Scientist: The target is an alpha-amylase from Gordonia, possibly just one domain of it: MQPNINGHRDEGDSSPPSSPGGTIRGDIRRADGSAIADATVTVIDPNGRQAARSVGNPDGTFVIRVAAGGHYVLVVSANGHEPSAVTVAVGSSPVDVEVTLSSMAALGGVVTTSATGEPVAKATVAVADRTGQVTATAVTSADGRWDVSGLSGGTYTVIVTASGCDPVAETVTIDGTAAATIDVVLRTAAELGGVITDGTAADGSPVAHSQVALLDDAGEMAASALTDEHGRYLFANLAPGDYTVIANGYAPVAATIDIEAGRVVTHEFVLGARGQA

The starting design is a 74-residue minibinder: RSIIEEFEEVVQRLESRDVERVRVRRIELQPFRNGGMRPYYVILIRLKDGRLLPFVVDEEELREILERLRKLLR

The predicted pose of the binder on its target:
């Protein structure tokens, strides 16, 4: 037997309404407060029937009349957003309602290093809105890819950090209806530098404007530099690995240096005359 | 002490089984206070224990040590 049939559930609607119709006014916004244009508002009466339907204004506002007082459900939808439903009670005064929709937009990309172009795994990605609040986070996969979803349209700052790399912040604007892509390039924080001095000089004067070559462990040229007026050289943004640094002189001199991510390594050269060449 | 003497001192302590690989790369450098770019050869000896040993030689020096380099590659 069916115990829940008190059952005409709609008995109030078969009677003439006891109250006149009314007006529903409202705003449709994203979580960041921005207006959602051209949302569809569908008004459902207590019997589950559509009582009214409207498309909102470009500023996110809407006005809808219904023929009878009572409780209604507003179903609000917009392209690129999850639908939302709210209940309103309509009486003799206009009722005001604010509806917030969640975005279904996605944002993603690839993180690589400028030193090698290789993907960066385990980088942390934070997505902040225009107020600086972090609204989403991700961690890059082995191929350097990441994504987040549920973003409203708007302008965001994408902040990427990884061990041994300088952080990067970039802005992106998304329209809230489609996936967007932003690829980020990180620079490693590892550095190698030092001073080159002339060991044949009584005071060890600096060797200015001298060539310094940096080779990777395969022997390929990774970088080159000239010493400054104080004999200083610097290689920045180095990928981890073994390097060979070659300082120019009467005869070139070389040293091998192991670079770890995030390390600043100092290596100094004291040059002397080559015995013969 | 010459680069040849440094090379010999290091190599006499090595056997071919200690060596993972040897690479030779040609680079051009302008010697300190001399004119003209000149070729040099960078010899990189990677040992199985992880060490990387560099030697920078000119062409005549390379020829002097070439036979010894070949023995390391056996």
């Amino acid at each position: 037997m069916q115990p829940n049939i008190n059952g005409h559930r709609d008995e109030g609607d078969s009677s003439p309404p006891s109250s006149p119709g009314g007006t529903i006014r409202g705003d449709i916004r994203r979580a960041d407060g921005s207006a959602i244009a051209d949302a569809t508002v569908t008004v459902i009466d207590p019997n589950g029937r559509q009582a009214a339907r409207s498309v909102g204004n470009p500023d996110g506002t809407f006005v809808i009349r219904v023929a009878a007082g009572g409780h209604y459900v507003l179903v609000v939808s917009a392209n690129g957003h999850e639908p939302s439903a709210v209940t309103v009670a309509v009486g003799s005064s206009p009722v005001d309602v604010e509806v917030t929709l969640s975005s279904m937009a996605a944002l993603g990309g690839v993180v690589t290093t400028s030193a090698t172009g290789e993907p960066v795994a385990k980088a942390t990605v934070a997505v902040a809105d225009r107020t600086g609040q972090v609204t989403a986070t991700a961690v890059t996969s082995a191929d350097g890819r990441w994504d987040v979803s549920g973003l409203s349209g708007g302008t965001y700052t994408v902040i990427v950090t990884a061990s041994g790399c300088d952080p990067v912040a970039e802005t992106v604007t998304i329209d809230g209806t489609a996936a967007a892509t932003i690829d980020v390039v990180l620079r490693t924080a590892a550095e190698l530098g030092g001073v080159i001095t002339d060991g044949t000089a009584a005071d060890g004067s600096p060797v200015a404007h001298s060539q310094v070559a940096l080779l990777d462990d395969a022997g390929e040229m990774a970088a080159s530099a000239l010493t400054d007026e104080h004999g200083r050289y610097l290689f920045a943004n180095l990928a981890p690995g073994d390097y060979t640094v070659i300082a120019n002189g009467y005869a070139p001199v070389a040293a091998t240096i192991d670079i770890e991510a995030g390390r600043v390594v100092t290596h100094e050269f004291v040059l002397g005359a080559r015995g013969q060449a | 002490r010459s680069i040849i003497e440094e090379f010999e001192e290091v190599v006499q302590r090595l056997e071919s089984r200690d060596v993972e690989r040897v690479r030779v790369r040609r680079i051009e450098l302008q010697p300190f206070r001399n004119g003209g770019m000149r070729p040099y050869y960078v010899i990189l000896i990677r040992l199985k224990d992880g060490r990387l040993l560099p030697f920078v030689v000119d062409e005549e020096e390379l020829r002097e040590i070439l036979e010894r380099l070949r023995k390391l590659l056996r």

Where do they meet?

Colleague: The binder's three strands lie against target strands carrying Q211, L215, T244, I246 and T256. Nearby are the target's acidic D217 and D242 and its loop from N248 to P252. Residues numbered up to 74 here are the binder's, and higher numbers are the target's. All structures and binding outcomes come from computation, not measurement.

Scientist: What does Q30→I + L52→R do?

Colleague: Predicted affinity is much higher, and this mutant becomes the reference. On strand 3, L52 contacted only T256. Arginine also reaches D242, hydrogen-bonds to the backbone of Y243 and I257, and forms a salt bridge with D258, suiting this acidic patch. On strand 1, I30 keeps the backbone hydrogen bond to N248, adds one to Q211 and rests against it. Either mutation could account for the gain.

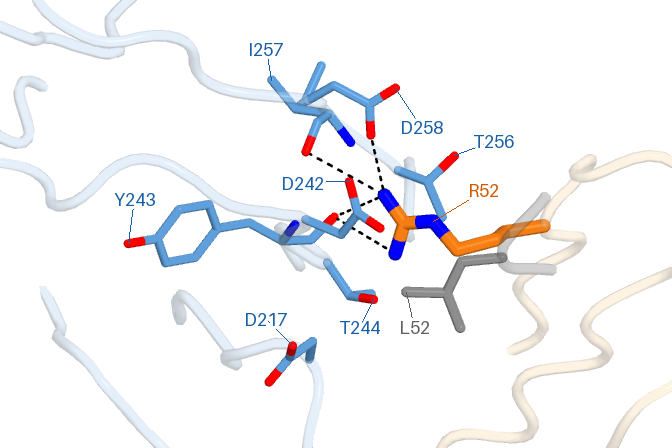
L52→R near target D242, Y243, T256, I257 and D258, with the old side chain gray, the new one orange and target residues blue. Here and below, any dashes link polar atoms that lie close in one sampled model; the description keeps to bonds found in a majority of the models.

Scientist: And P31→S + Y40→W + D49→S + P54→A?

Colleague: The modelled interaction gets stronger, so all four mutations join the reference. On strand 2, the larger W40 ring covers A251 as well as P252, which may help. On strand 3, A54 only brushes the surface around A254 and T256 where proline sat snugly. Neither serine makes a lasting target contact.

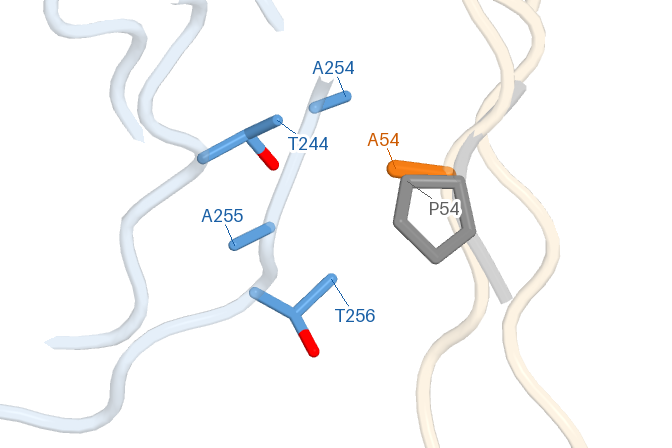
P54→A beside target T244, A254, A255 and T256.

Scientist: What about R25→H + V56→F?

Colleague: Predicted affinity drops sharply, and no reliable pose emerges. R25 on strand 1 hydrogen-bonded to the A218 backbone, while V56 on strand 3 nestled among I246, P252 and A254. Histidine may be too short, or phenylalanine too bulky.

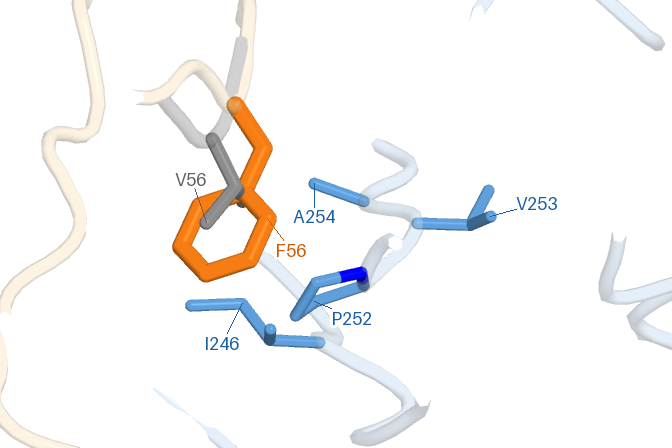
V56→F among target I246, P252, V253 and A254.

Scientist: How does E5→M + F32→M + W40→A + A54→L fare?

Colleague: It is far less likely to bind, by the model. F32, in a binder loop, spanned V207, S210 and N248 through Y250, but methionine keeps only G249 and Y250. A40 gives up tryptophan's contacts, L54 adds packing around A254, and helix position 5 stays off the target. Removing both aromatic rings plausibly costs more than leucine supplies.

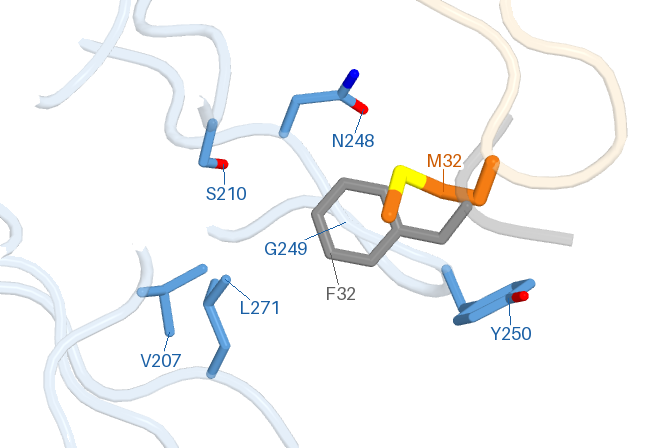
F32→M near target V207, S210, N248, G249 and Y250.

Scientist: And F32→P + A54→P?

Colleague: That is predicted to weaken binding. P32 likewise holds only G249 and Y250. P54 regains its original packing, yet I27 slips off I246 and W40 off A251. The missing phenyl ring is again a likely contributor.

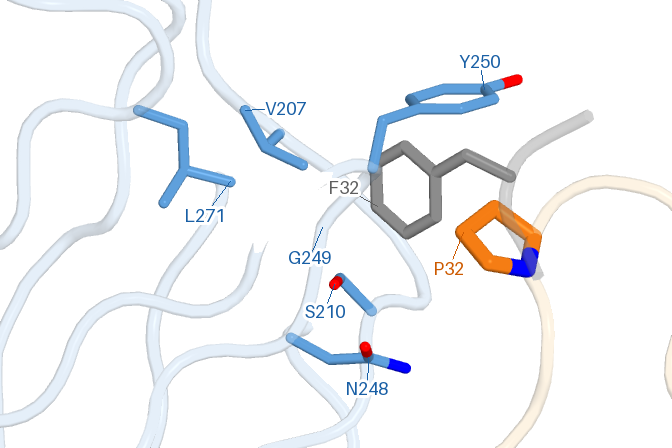
F32→P near target V207, S210, N248, G249 and Y250.

Scientist: What happens with E6→A + L29→R?

Colleague: Predicted affinity is much lower, and the model cannot place the binder confidently. E6 on helix 1 hardly met the target, whereas L29 on strand 1 sat against Q211, N248 and P252. I suspect that burying a charge there is costly.

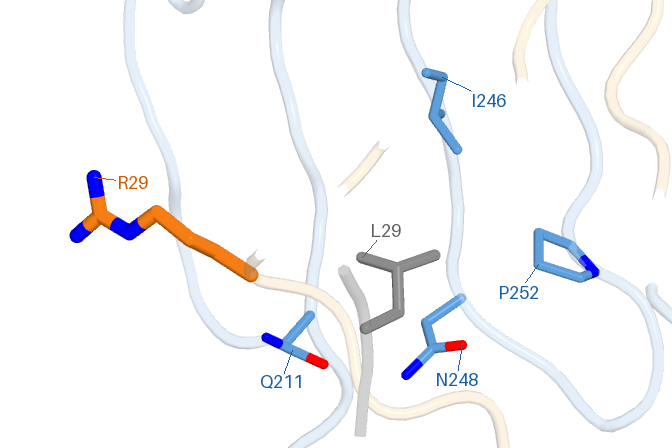
L29→R laid onto the reference pose, near target Q211, I246, N248 and P252.

Scientist: What about L29→N + I30→G + L53→Y?

Colleague: The modelled interaction gets much weaker. N29 merely grazes Q211, G30 loses the backbone hydrogen bonds, and F32 lets go of V207, S210 and G249. Position 53 on strand 3 skims T256 either way. A small polar residue beside a flexible glycine probably loosens strand 1.

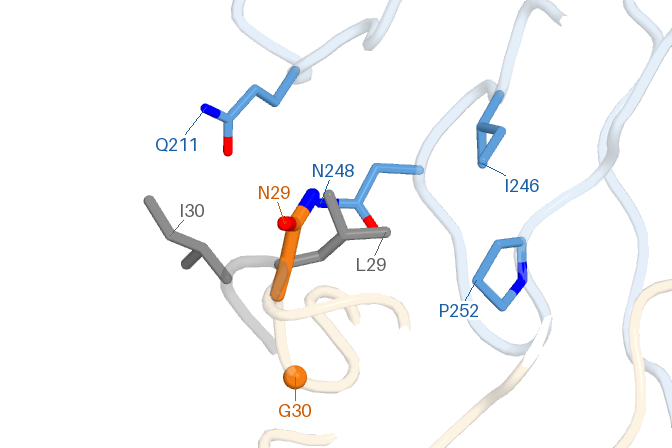
L29→N and I30→G near target Q211, I246, N248 and P252.

Scientist: And R1→M + F32→Y + R52→K?

Colleague: Predicted affinity decreases. Tyrosine hydrogen-bonds to S210 and the Q211 backbone but leaves V207 and Y250. K52 pairs with D242 instead of D258 and lacks arginine's bonds to Y243 and I257, consistent with having a single amine in place of a branched guanidinium. Terminal position 1 makes only glancing contact in both designs.

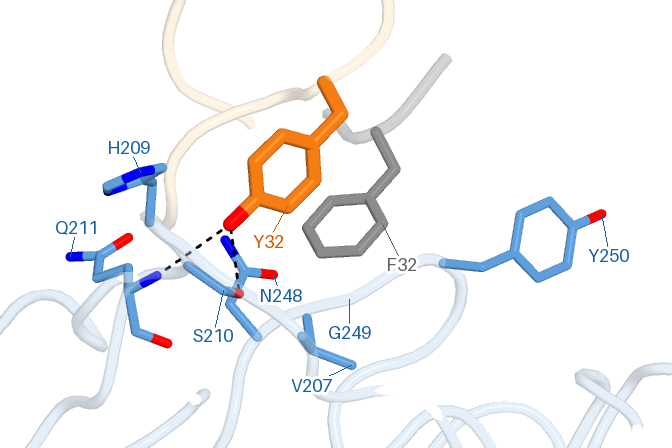
F32→Y near target V207, S210, Q211 and Y250.

Scientist: How about E28→G + R33→I + R38→K?

Colleague: Binding is predicted to weaken greatly. In the loop, I33 loses arginine's packing on Y250. E28 on strand 1 and R38 on strand 2 lose only faint contacts, but unchanged F32 comes away from V207, S210 and Y250. These neighbours may help position its ring.

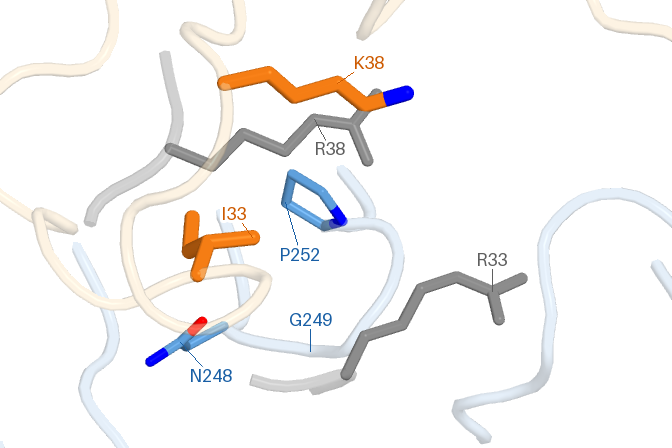
R33→I and R38→K near target N248, G249 and P252, with the old binder laid onto the new pose.

Scientist: What does S2→R + L29→F do?

Colleague: Predicted affinity is essentially unchanged, so the reference stays. F29 keeps leucine's partners and adds A213 and I246, suggesting room for a larger hydrophobic group. Losses elsewhere may offset that, as R25 leaves A218 and G219 and F32 leaves S210. Near the terminus, R2 has no stable contact.

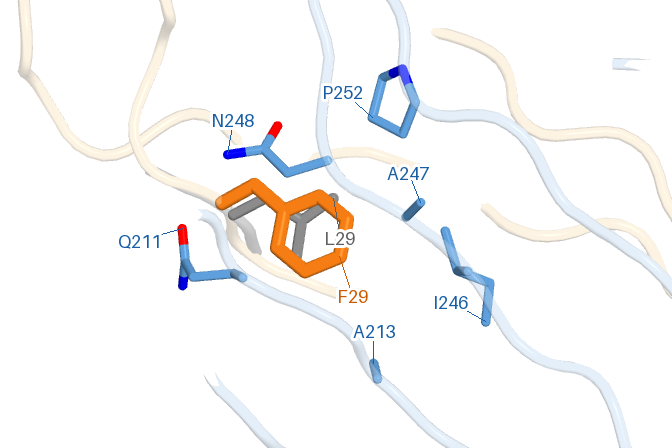
L29→F among target Q211, A213, I246, N248 and P252.

Scientist: And R1→A + R21→H + F32→I + R52→A?

Colleague: By the model, this mutant is less likely to bind. H21 on strand 1 loses the salt bridge to D217, A52 retains only T256, and I32 reaches just G249 and Y250. Position 1 remains marginal. Less charge pairing and less ring coverage could both matter.

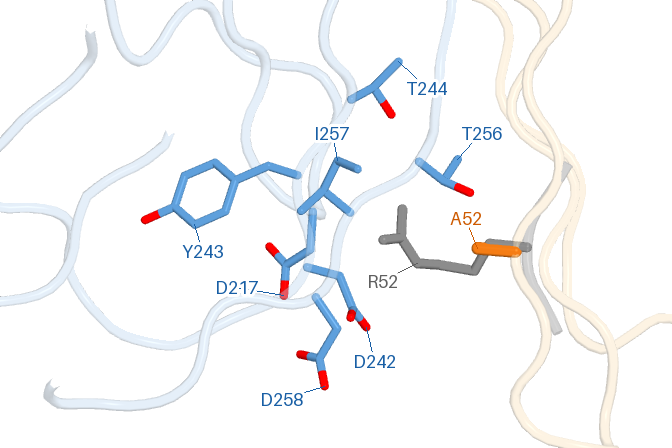
R52→A near target D242, Y243, T256, I257 and D258.

Scientist: What about R1→F + E5→V + I27→E + E28→R?

Colleague: Predicted affinity falls steeply, with no trustworthy pose. Of these positions, only I27 on strand 1 had a firm contact, against I246. A carboxylate facing that hydrophobic side chain is my main suspect.

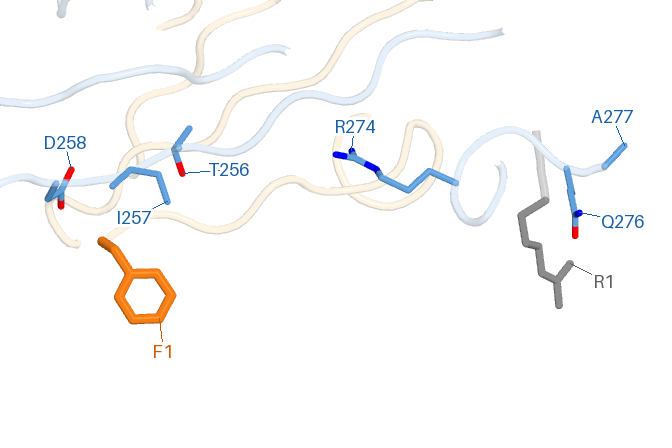
R1→F laid onto the reference pose, near target R274, Q276 and A277.

Scientist: And V11→A + E67→R + R74→S?

Colleague: Predicted affinity increases, making this the new reference. The positions lie in helix 1, helix 2 and the tail. None holds a steady target contact before or after, so the contacts don't explain the gain.

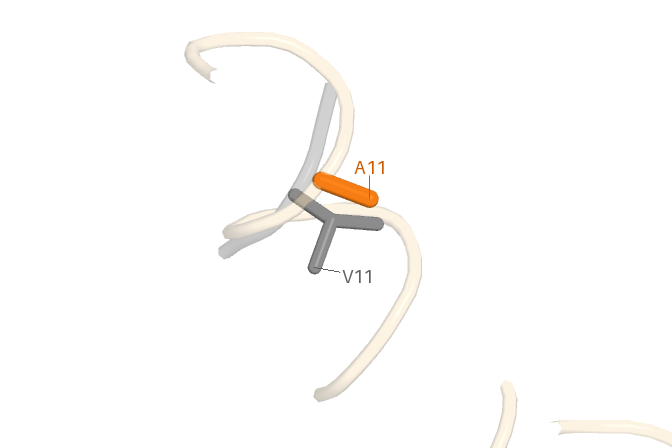
V11→A, with no target residue close enough to be drawn.

Scientist: What comes of F32→Y + A54→L?

Colleague: The modelled interaction becomes far weaker. Y32 again bonds to S210 and Q211 while leaving V207. L54 packs more extensively than alanine, but V42 loses I246 and R21 loses its salt bridge to D217. Leucine might wedge the strands away from the target, though neither mutation is tested alone.

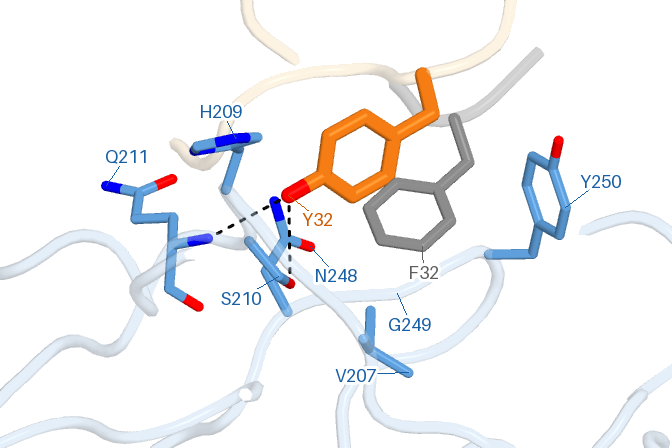
F32→Y beside target V207, S210, Q211 and N248.

Scientist: How does L29→E + R46→E + L53→I + A54→S fare?

Colleague: It is much less likely to bind, according to the model, which finds no convincing pose. R46 on strand 2 formed salt bridges with D217 and D242, which should repel glutamate. E29 also puts charge where leucine packed. Positions 53 and 54 had only light contacts to lose.

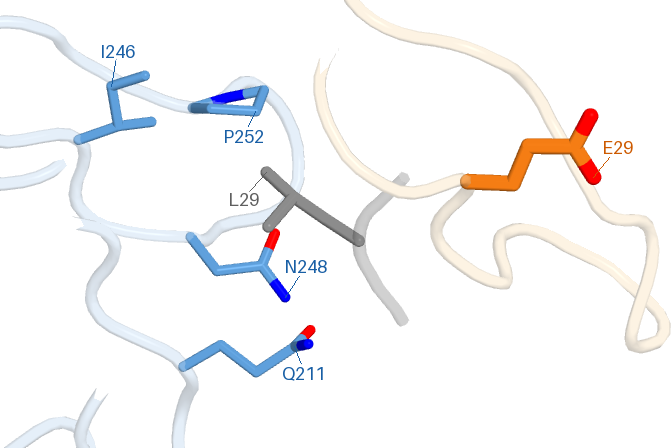
L29→E laid onto the reference pose, near target Q211, I246, N248 and P252.

Scientist: And L29→T + R52→Y?

Colleague: Predicted affinity is far lower, again without a dependable pose. Threonine is shorter and more polar than the leucine that reached Q211, N248 and P252, and tyrosine cannot replace arginine's salt bridge to D258. Either could be responsible.

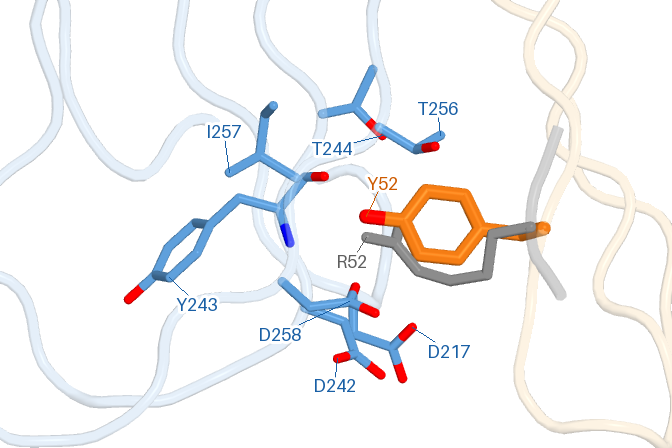
R52→Y laid onto the reference pose, near target D242, T256, I257 and D258.

Scientist: Which design comes out best?

Colleague: The one carrying Q30→I + L52→R, then P31→S + Y40→W + D49→S + P54→A, then V11→A + E67→R + R74→S. Its interface is confidently modelled, and its predicted affinity is much higher than at the start: RSIIEEFEEVAQRLESRDVERVRVRRIELISFRNGGMRPWYVILIRLKSGRRLAFVVDEEELREILRRLRKLLS

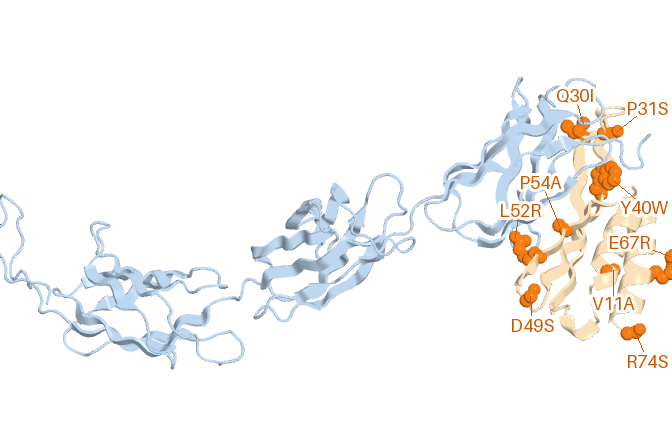
The whole final complex, with the target pale blue, the binder pale orange and side chains that differ from the start as orange spheres.

Scientist: So what does this target want from a binder?

Colleague: The predictions favor a hydrophobic centre with positive charge alongside. Binder I27, V42 and V56 cover I246, leucine or phenylalanine at 29 meets Q211 and P252, and the backbone at 30 bonds to Q211 and N248. F32 and W40 lay aromatic rings on the loop from N248 to P252. Arginines at 21, 46 and 52 pair with D217, D242 and D258, and alanine is the preferred residue at 54.

They argue against polar or charged residues at 27 and 29, glycine at 28 or 30, replacing F32, bulk at 54 or 56, and removing those arginines. Since the mutations always come in groups, each preference for a single position remains an inference.